# Reshaping a Minibinder for an Ascovirus Protein

The target is a protein sequence from Diadromus pulchellus ascovirus 4a, listed as "Complete DpAV4 genome".

Target sequence: MSLERIIENEIEVVLEFRELNTNLRRTLFEKIDASRPPHVLEILDFGVKELVTAKECVVAKLTTTCRVVQPTVGEIYEFSDWKIEIDHVMVTVNNVQILAKRSGVKPNGKVRIRIDAIKNIVNTIICTGEVV

Starting binder: MSRRRRRFRRLWRELKRQYRRNRRLRRLVDGASPEQIELYKEMLNAMSPEQAFELIEKLAGGSPENQAVALILLLNLDDDQIEEILREAGR

The predicted pose of the binder on its target:
Amino acid sequence: MSLERIIENEIEVVLEFRELNTNLRRTLFEKIDASRPPHVLEILDFGVKELVTAKECVVAKLTTTCRVVQPTVGEIYEFSDWKIEIDHVMVTVNNVQILAKRSGVKPNGKVRIRIDAIKNIVNTIICTGEVV
Amino acid sequence: MSRRRRRFRRLWRELKRQYRRNRRLRRLVDGASPEQIELYKEMLNAMSPEQAFELIEKLAGGSPENQAVALILLLNLDDDQIEEILREAGR
Repeated sequence: MSLERIIENEIEVVLEFRELNTNLRRTLFEKIDASRPPHVLEILDFGVKELVTAKECVVAKLTTTCRVVQPTVGEIYEFSDWKIEIDHVMVTVNNVQILAKRSGVKPNGKVRIRIDAIKNIVNTIICTGEVV
Repeated sequence: MSRRRRRFRRLWRELKRQYRRNRRLRRLVDGASPEQIELYKEMLNAMSPEQAFELIEKLAGGSPENQAVALILLLNLDDDQIEEILREAGR
């Protein structure tokens, strides 16, 4: 099971008329990136779904294709890159931190972790769980 | 000839005149990359032909950068979109 998924989202951006020029694609990527929530790792592409012209601007509804981190409580994930503490295994994947309790045998190679809880703190997703 | 058709023809004439007279406008239009043109084609498909025409008119009255976009949009309207723009409103 992978923590990362590719999803489609919708967002609205506001464009000033002076931004409607031959650099618009870069401008749109920058606006999408500026509003990126913490679970979004990468903006892969976007398309234009709807445009509305207002008096002083254009409002664009965009579809975005994103790579995101989406841990789910009760799911088991496998990791190759982990650190061991006294009674826990720690995994960091971008802005996701997983702290998994372990009992008994020290993990060898890959570790499997069941997610028990997820907490979002500003720009960080903190998960707790247990080694399985 | 409808009022909408006269506006459309006038818009084309004015933008063609500006294109001939303005080196910056020519460079902006001629230098648009395929990726930029495809984005503007997506924009045309994301609004009604009436909305597209209103946007094009607004841009045509703006800076050379806006006029370049107006020309790119005009050059990339398909026949169905043009026919819809030229169709008189039902009221």

All structures and outcomes here are computed predictions, not experimental measurements.

## 1. A46H

Does A46H, in the binder's third helix, reduce its predicted affinity for the target? Yes, it reduces it sharply. A46 nestles against the target's V48 and E50, while its backbone hydrogen-bonds to that of target L51. With histidine, the binder has no reliable placement. A bond between backbones draws the chains close together, so there is probably little room for a ring. The starting design remains the incumbent.

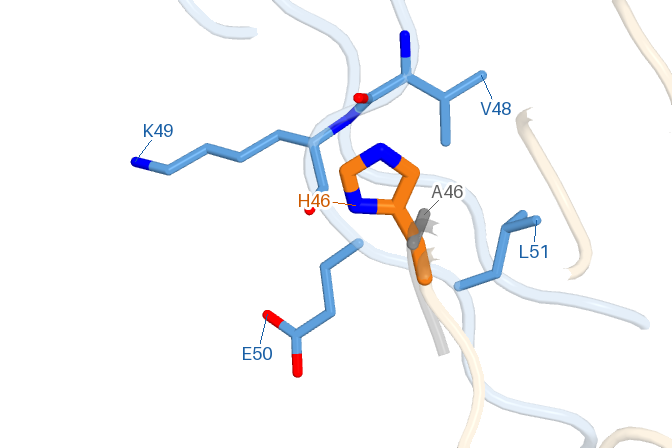
A46H, with the old side chain in gray, the new one in orange, and target residues V48, K49, E50 and L51 in blue. The close-ups each come from a single predicted structure, whose polar contacts are dashed; the text follows the consensus of the predictions, so the two can differ.

## 2. L39R

Can L39R, earlier in the same helix, be regarded as beneficial for engaging the target? No, it is predicted to be highly detrimental. L39 lies against L24, R25 and L28 on a target helix, whereas the arginine variant finds no convincing fit. A likely reason is that the mutation puts a positive charge among nonpolar leucines and beside another arginine.

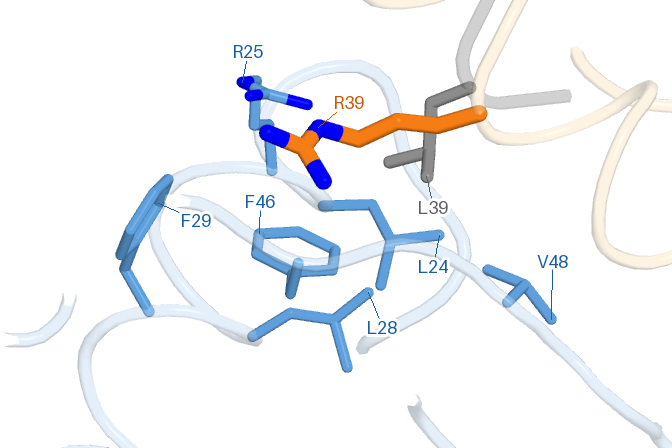
L39R, laid onto the earlier design's pose, with target residues L24, R25, L28, F29, F46 and V48.

## 3. K58A

Is predicted binding diminished by K58A, in the fourth helix? Yes, it is diminished. K58 rests on the target's F17, and with alanine the arrangement of the complex becomes uncertain. Lysine carries a long hydrocarbon stem beneath its charge, and that stem may cover the aromatic ring in a way a methyl group cannot.

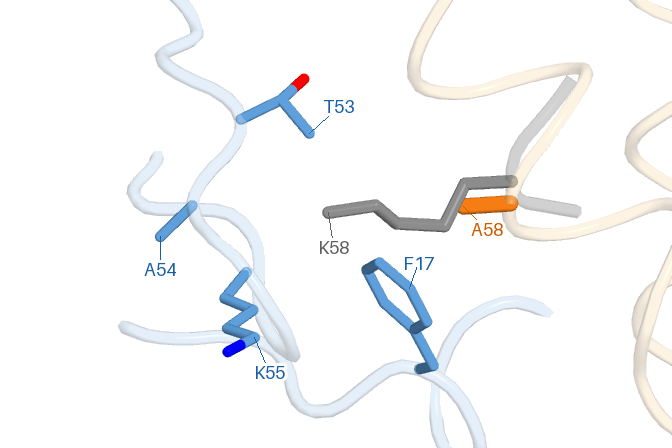
K58A near target residues F17, T53, A54 and K55.

## 4. L59Y

Does L59Y, one position along, lower the modelled affinity? Yes, by a wide margin. L59 meets L20 in a target loop, a simple pairing of hydrophobic side chains. No dependable complex emerges with tyrosine, whose long, rigid ring and polar tip may not fit the space that leucine fills.

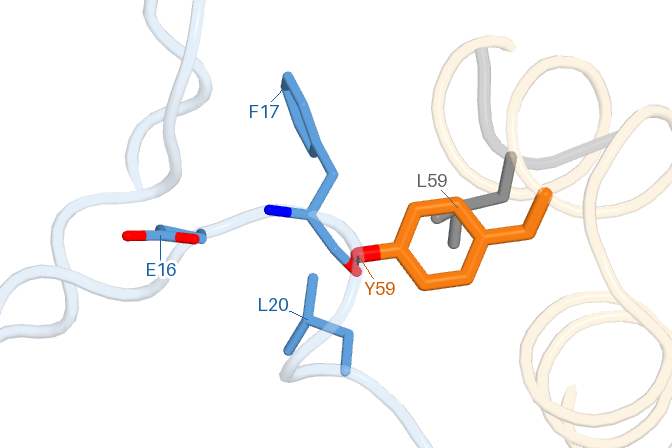
L59Y beside target residues E16, F17 and L20.

## 5. M43D

Can M43D, in the third helix, be expected to help engagement? No, the computed effect is severely harmful. M43 reaches the target's L24, V48 and L51, bridging helix and strand, and the aspartate variant cannot be placed with confidence. Aspartate is probably too short to span this nonpolar patch, and its charge would be costly to remove from water.

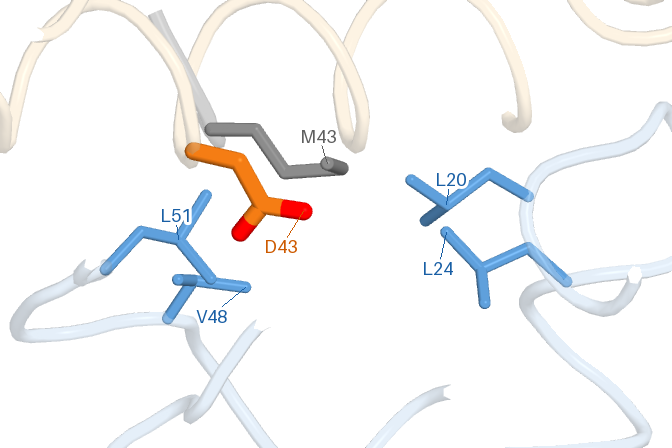
M43D, superimposed on the earlier design's pose, with target residues L20, L24, V48 and L51.

## 6. E42V

Is modelled binding weaker in the variant carrying E42V, at the neighboring position? Yes, much weaker. E42 hydrogen-bonds to the backbone of the target's V48, and with valine no clear binding mode remains. A valine side chain cannot accept that bond, and its branched shape is also less suited to a helix. Either could contribute.

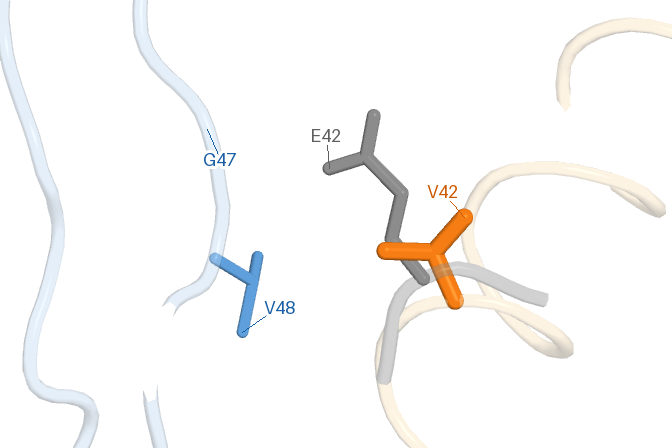
E42V next to target residues G47 and V48.

## 7. A46K

Does A46K, which brings a flexible side chain to the target's strand, reduce the expected affinity? Yes, greatly. Where alanine sits against target V48 and E50 and pairs backbones with L51, lysine yields no trustworthy structure of the complex. One might imagine a salt bridge to the target's E50, but, as with histidine, the added size seems to be the obstacle.

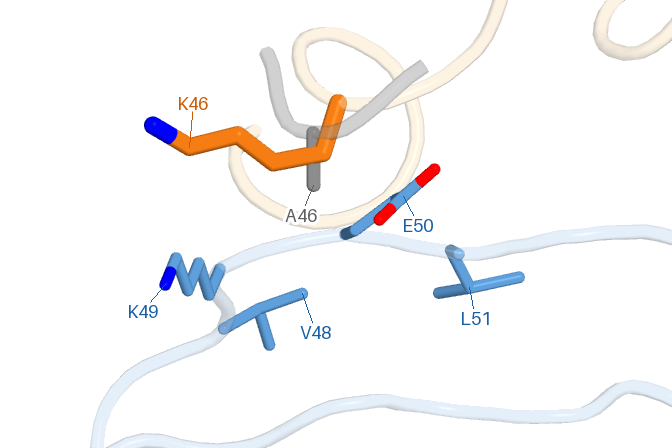
A46K alongside target residues V48, K49, E50 and L51.

## 8. Y40W

Is Y40W, in the third helix, beneficial for predicted engagement? No, it is detrimental. Y40 touches the target's L24 and hydrogen-bonds to the backbone of its N21. Tryptophan gives up that bond but contacts target L20, N21 and L24, while binder M47 gains contact with target L51. Broader contact thus brings no benefit, perhaps because the larger ring crowds the target's loop.

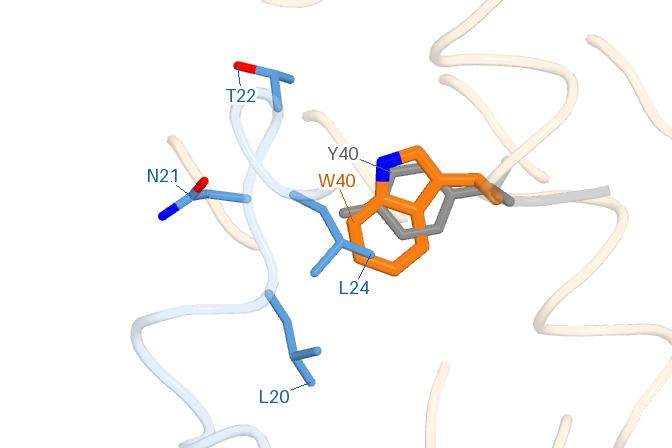
Y40W with target residues L20, N21, T22 and L24.

## 9. L55Y

Is computed binding diminished by L55Y, in the fourth helix? Yes, markedly. L55 only grazes the target's F17, L20, T53 and V58, which might suggest a gap to fill. Yet the tyrosine variant has no well-defined position on the target. The space may be too tight for a ring, or too nonpolar for a hydroxyl.

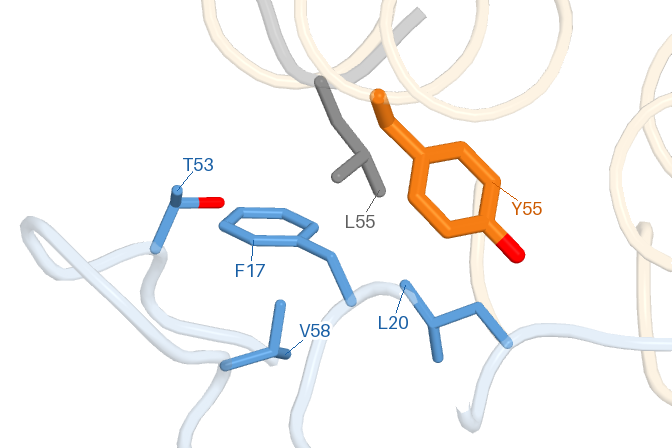
L55Y among target residues F17, L20, T53 and V58.

## 10. A52I

Does A52I, also in the fourth helix, reduce the predicted affinity? No, it leaves it about as it is. Neither side chain makes lasting contact with the target. Elsewhere, binder M47 meets target L51, and binder Q51 touches target V52 and hydrogen-bonds to the backbone of T53. These additions bring no evident advantage, and the mutation is not kept.

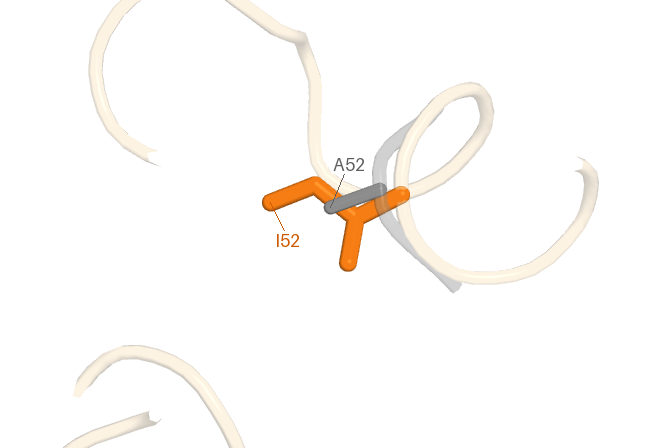
A52I, with no target residue close enough to be drawn.

## 11. E84D

Can E84D, in the sixth helix, be counted as beneficial? No, it is inconsequential for modelled binding. The side chain shortens and keeps its charge, and neither version engages the target steadily. Binder M47 and Q51 pick up target L51 and V52, respectively, while binder M43 loses target V48. The starting design is still the incumbent.

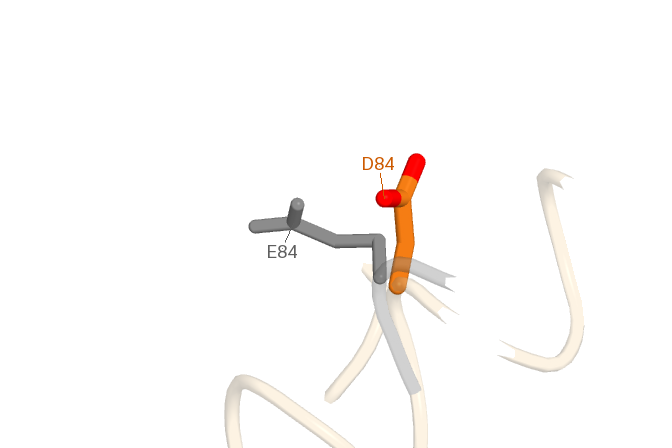
E84D, with no target residue within drawing distance.

## 12. N66W

Is binding expected to be diminished by N66W, in the fifth helix? Yes, drastically. N66 hydrogen-bonds to the target's backbone at F17 and L20, and the tryptophan variant gives no credible docked arrangement. Asparagine's compact amide can both donate and accept hydrogen bonds, a role that a bulky indole probably cannot take over.

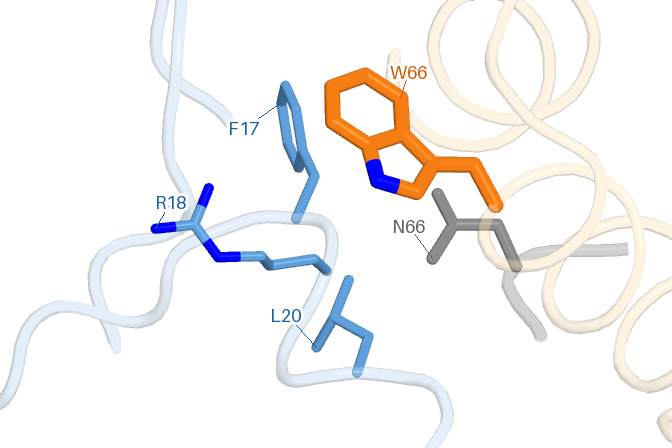
N66W near target residues F17, R18 and L20.

## 13. Y40A

Does Y40A, which removes a ring from the third helix, reduce the computed affinity? No, it raises it, and this variant becomes the incumbent. Tyrosine's bond to the backbone of target N21 and its contact with L24 disappear, and alanine makes no steady contact of its own. Meanwhile the binder's L28 reaches target T22, binder M47 meets target L51, and binder M43 lets go of target V48.

The hydrogen bond is evidently dispensable. Since tryptophan fares worse than tyrosine and alanine better, a reasonable inference is that bulk here hinders the binder from settling against the target's loop.

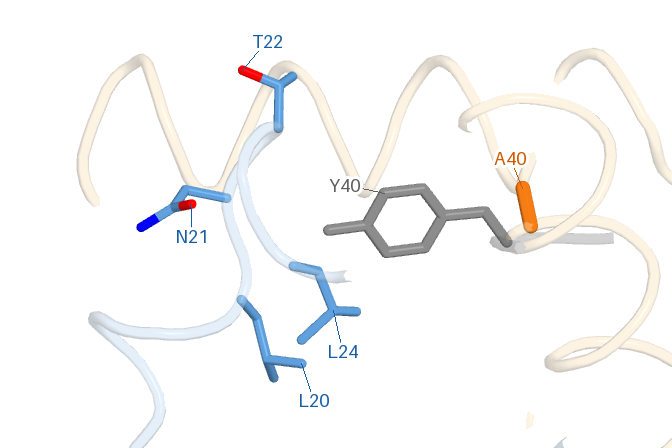
Y40A beside target residues L20, N21, T22 and L24.

## 14. E84D

Is E84D beneficial when added to the incumbent carrying Y40A? No, predicted engagement is essentially unchanged. As before, neither acid at this sixth-helix position holds a contact with the target, so the difference in length probably has little to act on. E84 stays.

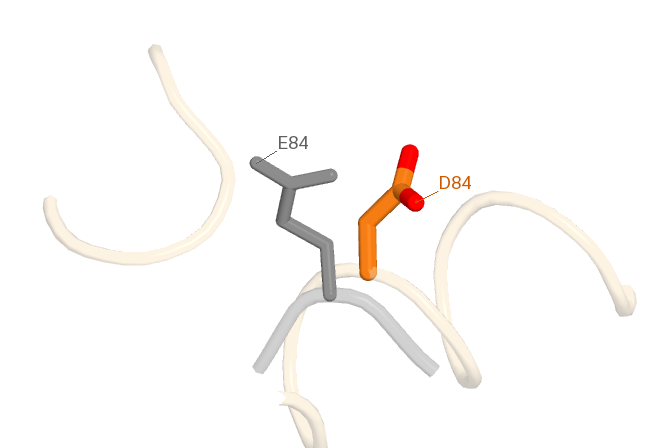
E84D in close-up, with no target residue near enough to show.

## 15. G90R

Is modelled binding diminished by G90R, in the loop at the binder's C-terminus? No, it stays about the same. Replacing glycine with a long, charged side chain is a large chemical change, but neither residue engages the target consistently. The mutation is not carried forward.

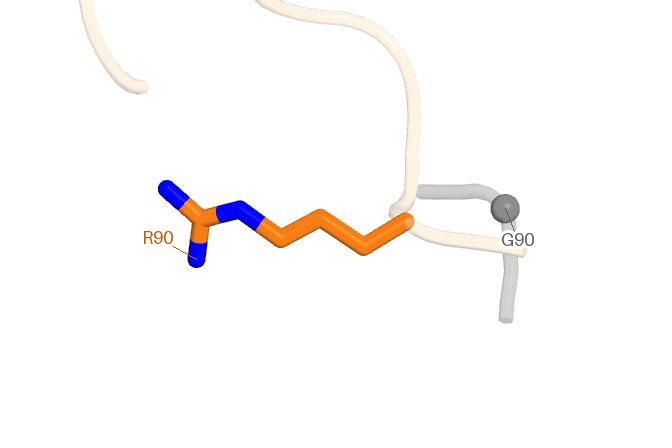
G90R, with no target residue close enough to appear.

## 16. L73F

Does L73F, in the fifth helix, lower the expected affinity? No, it leaves it roughly where it was. This helix does meet the target, through E65, N66 and V69, but position 73 makes no persistent contact as either leucine or phenylalanine. The ring seems to find no partner, and the incumbent stands.

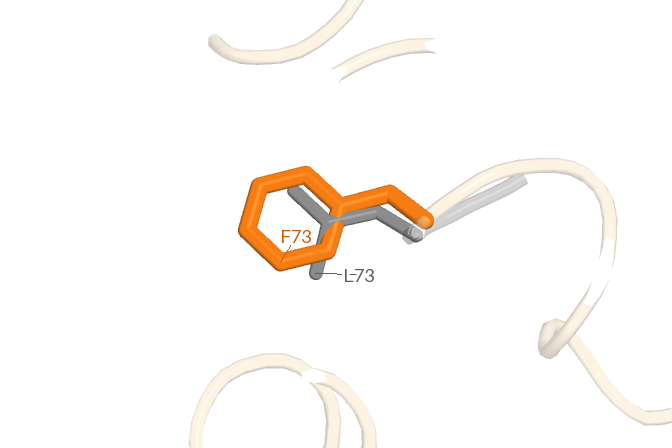
L73F, with no target residue in drawing range.

## 17. A46G

Can A46G, which removes a methyl group facing the target's strand, be regarded as beneficial? No, it is very detrimental to predicted binding. Glycine could in principle keep the backbone bond to target L51, yet the variant cannot be reliably positioned. It lacks the side chain that meets target V48 and E50, and its flexibility may loosen the helix. Taken with histidine and lysine, this suggests a site closely matched to alanine's size.

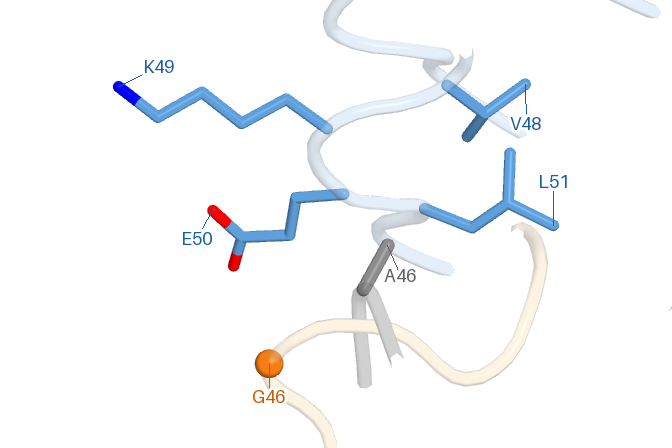
A46G facing target residues V48, K49, E50 and L51.

## 18. L39I

Is computed binding diminished by L39I, an exchange of isomers in the third helix? Yes, severely. Leucine fits against the target's L24, R25 and L28, but isoleucine leaves the binding mode unresolved. It is similarly hydrophobic but branches closer to the backbone, which may spoil the fit or strain the helix. With arginine also faring badly, the site appears to need leucine's shape as well as its nonpolar character.

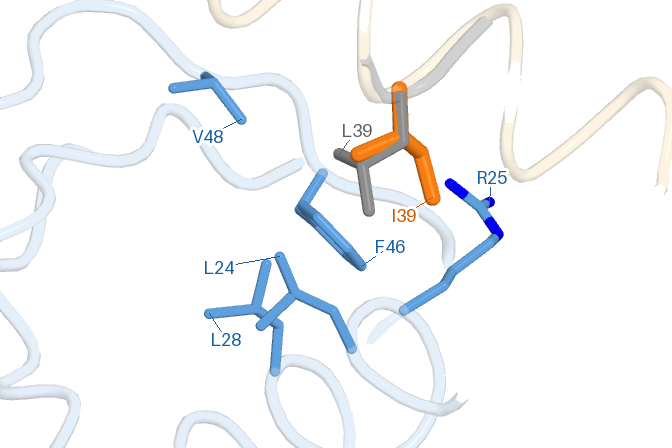
L39I, overlaid on the earlier design's pose, with target residues L24, R25, L28, F46 and V48.

## 19. Q36D

Does Q36D, early in the third helix, reduce the predicted affinity? No, it raises it, and the mutation joins Y40A in the incumbent. Q36 touches the target's T22 and hydrogen-bonds to its backbone. D36 instead lies against target N23 and bonds to the backbone of L24 and R25. Elsewhere, binder L39 gains target F46, binder L55 gains target F17, and binder V69 replaces binder L28 against target T22.

The target's L24 and R25 lie at the start of a helix, where backbone NH groups lack partners within the helix. A short, negatively charged side chain suits such a site, so aspartate plausibly caps the helix from across the interface.

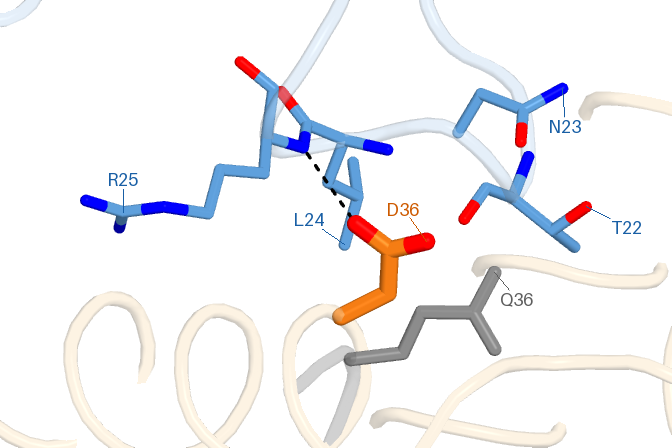
Q36D with target residues T22, N23, L24 and R25.

## What the target asks of a binder

The best design overall is Q36D/Y40A, which is predicted to bind far better than the starting design.

Final binder: MSRRRRRFRRLWRELKRQYRRNRRLRRLVDGASPEDIELAKEMLNAMSPEQAFELIEKLAGGSPENQAVALILLLNLDDDQIEEILREAGR

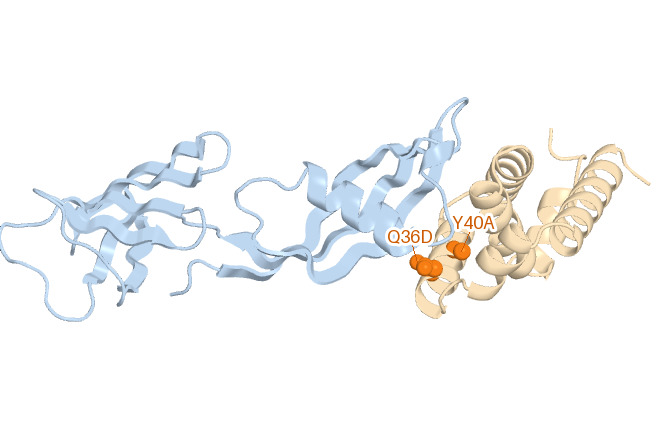
The whole final complex, with the target in pale blue, the binder in pale orange, and the side chains changed by Q36D/Y40A as orange spheres.

The predictions favor a binder that hydrogen-bonds to the target's exposed backbone. That means aspartate at 36 for target L24 and R25, glutamate at 42 for target V48, and asparagine at 66 for target F17 and L20. At 46, where the binder's own backbone pairs with target L51, they favor alanine over both the larger and the smaller residues tried.

They also favor closely fitted nonpolar contacts: leucine at 39 against target L24, R25, L28 and F46, methionine at 43 against target L24 and L51, and leucines at 55 and 59 against target F17 and L20. Lysine at 58 adds cover for F17. In the final model, binder M47, E54, E65, V69 and I72 extend the interface, though their preferences are untested. Position 40 does best as alanine, even at the price of its own contacts.

The predictions argue against charge at 39 or 43, isoleucine at 39, valine at 42, alanine at 58, and the bulky aromatic rings tried at 40, 55, 59 and 66. The mutations at 52, 73, 84 and 90, which make no steady contact with the target, matter little. On this surface, modelled binding seems to depend more on precise fit and well-placed backbone bonds than on added bulk.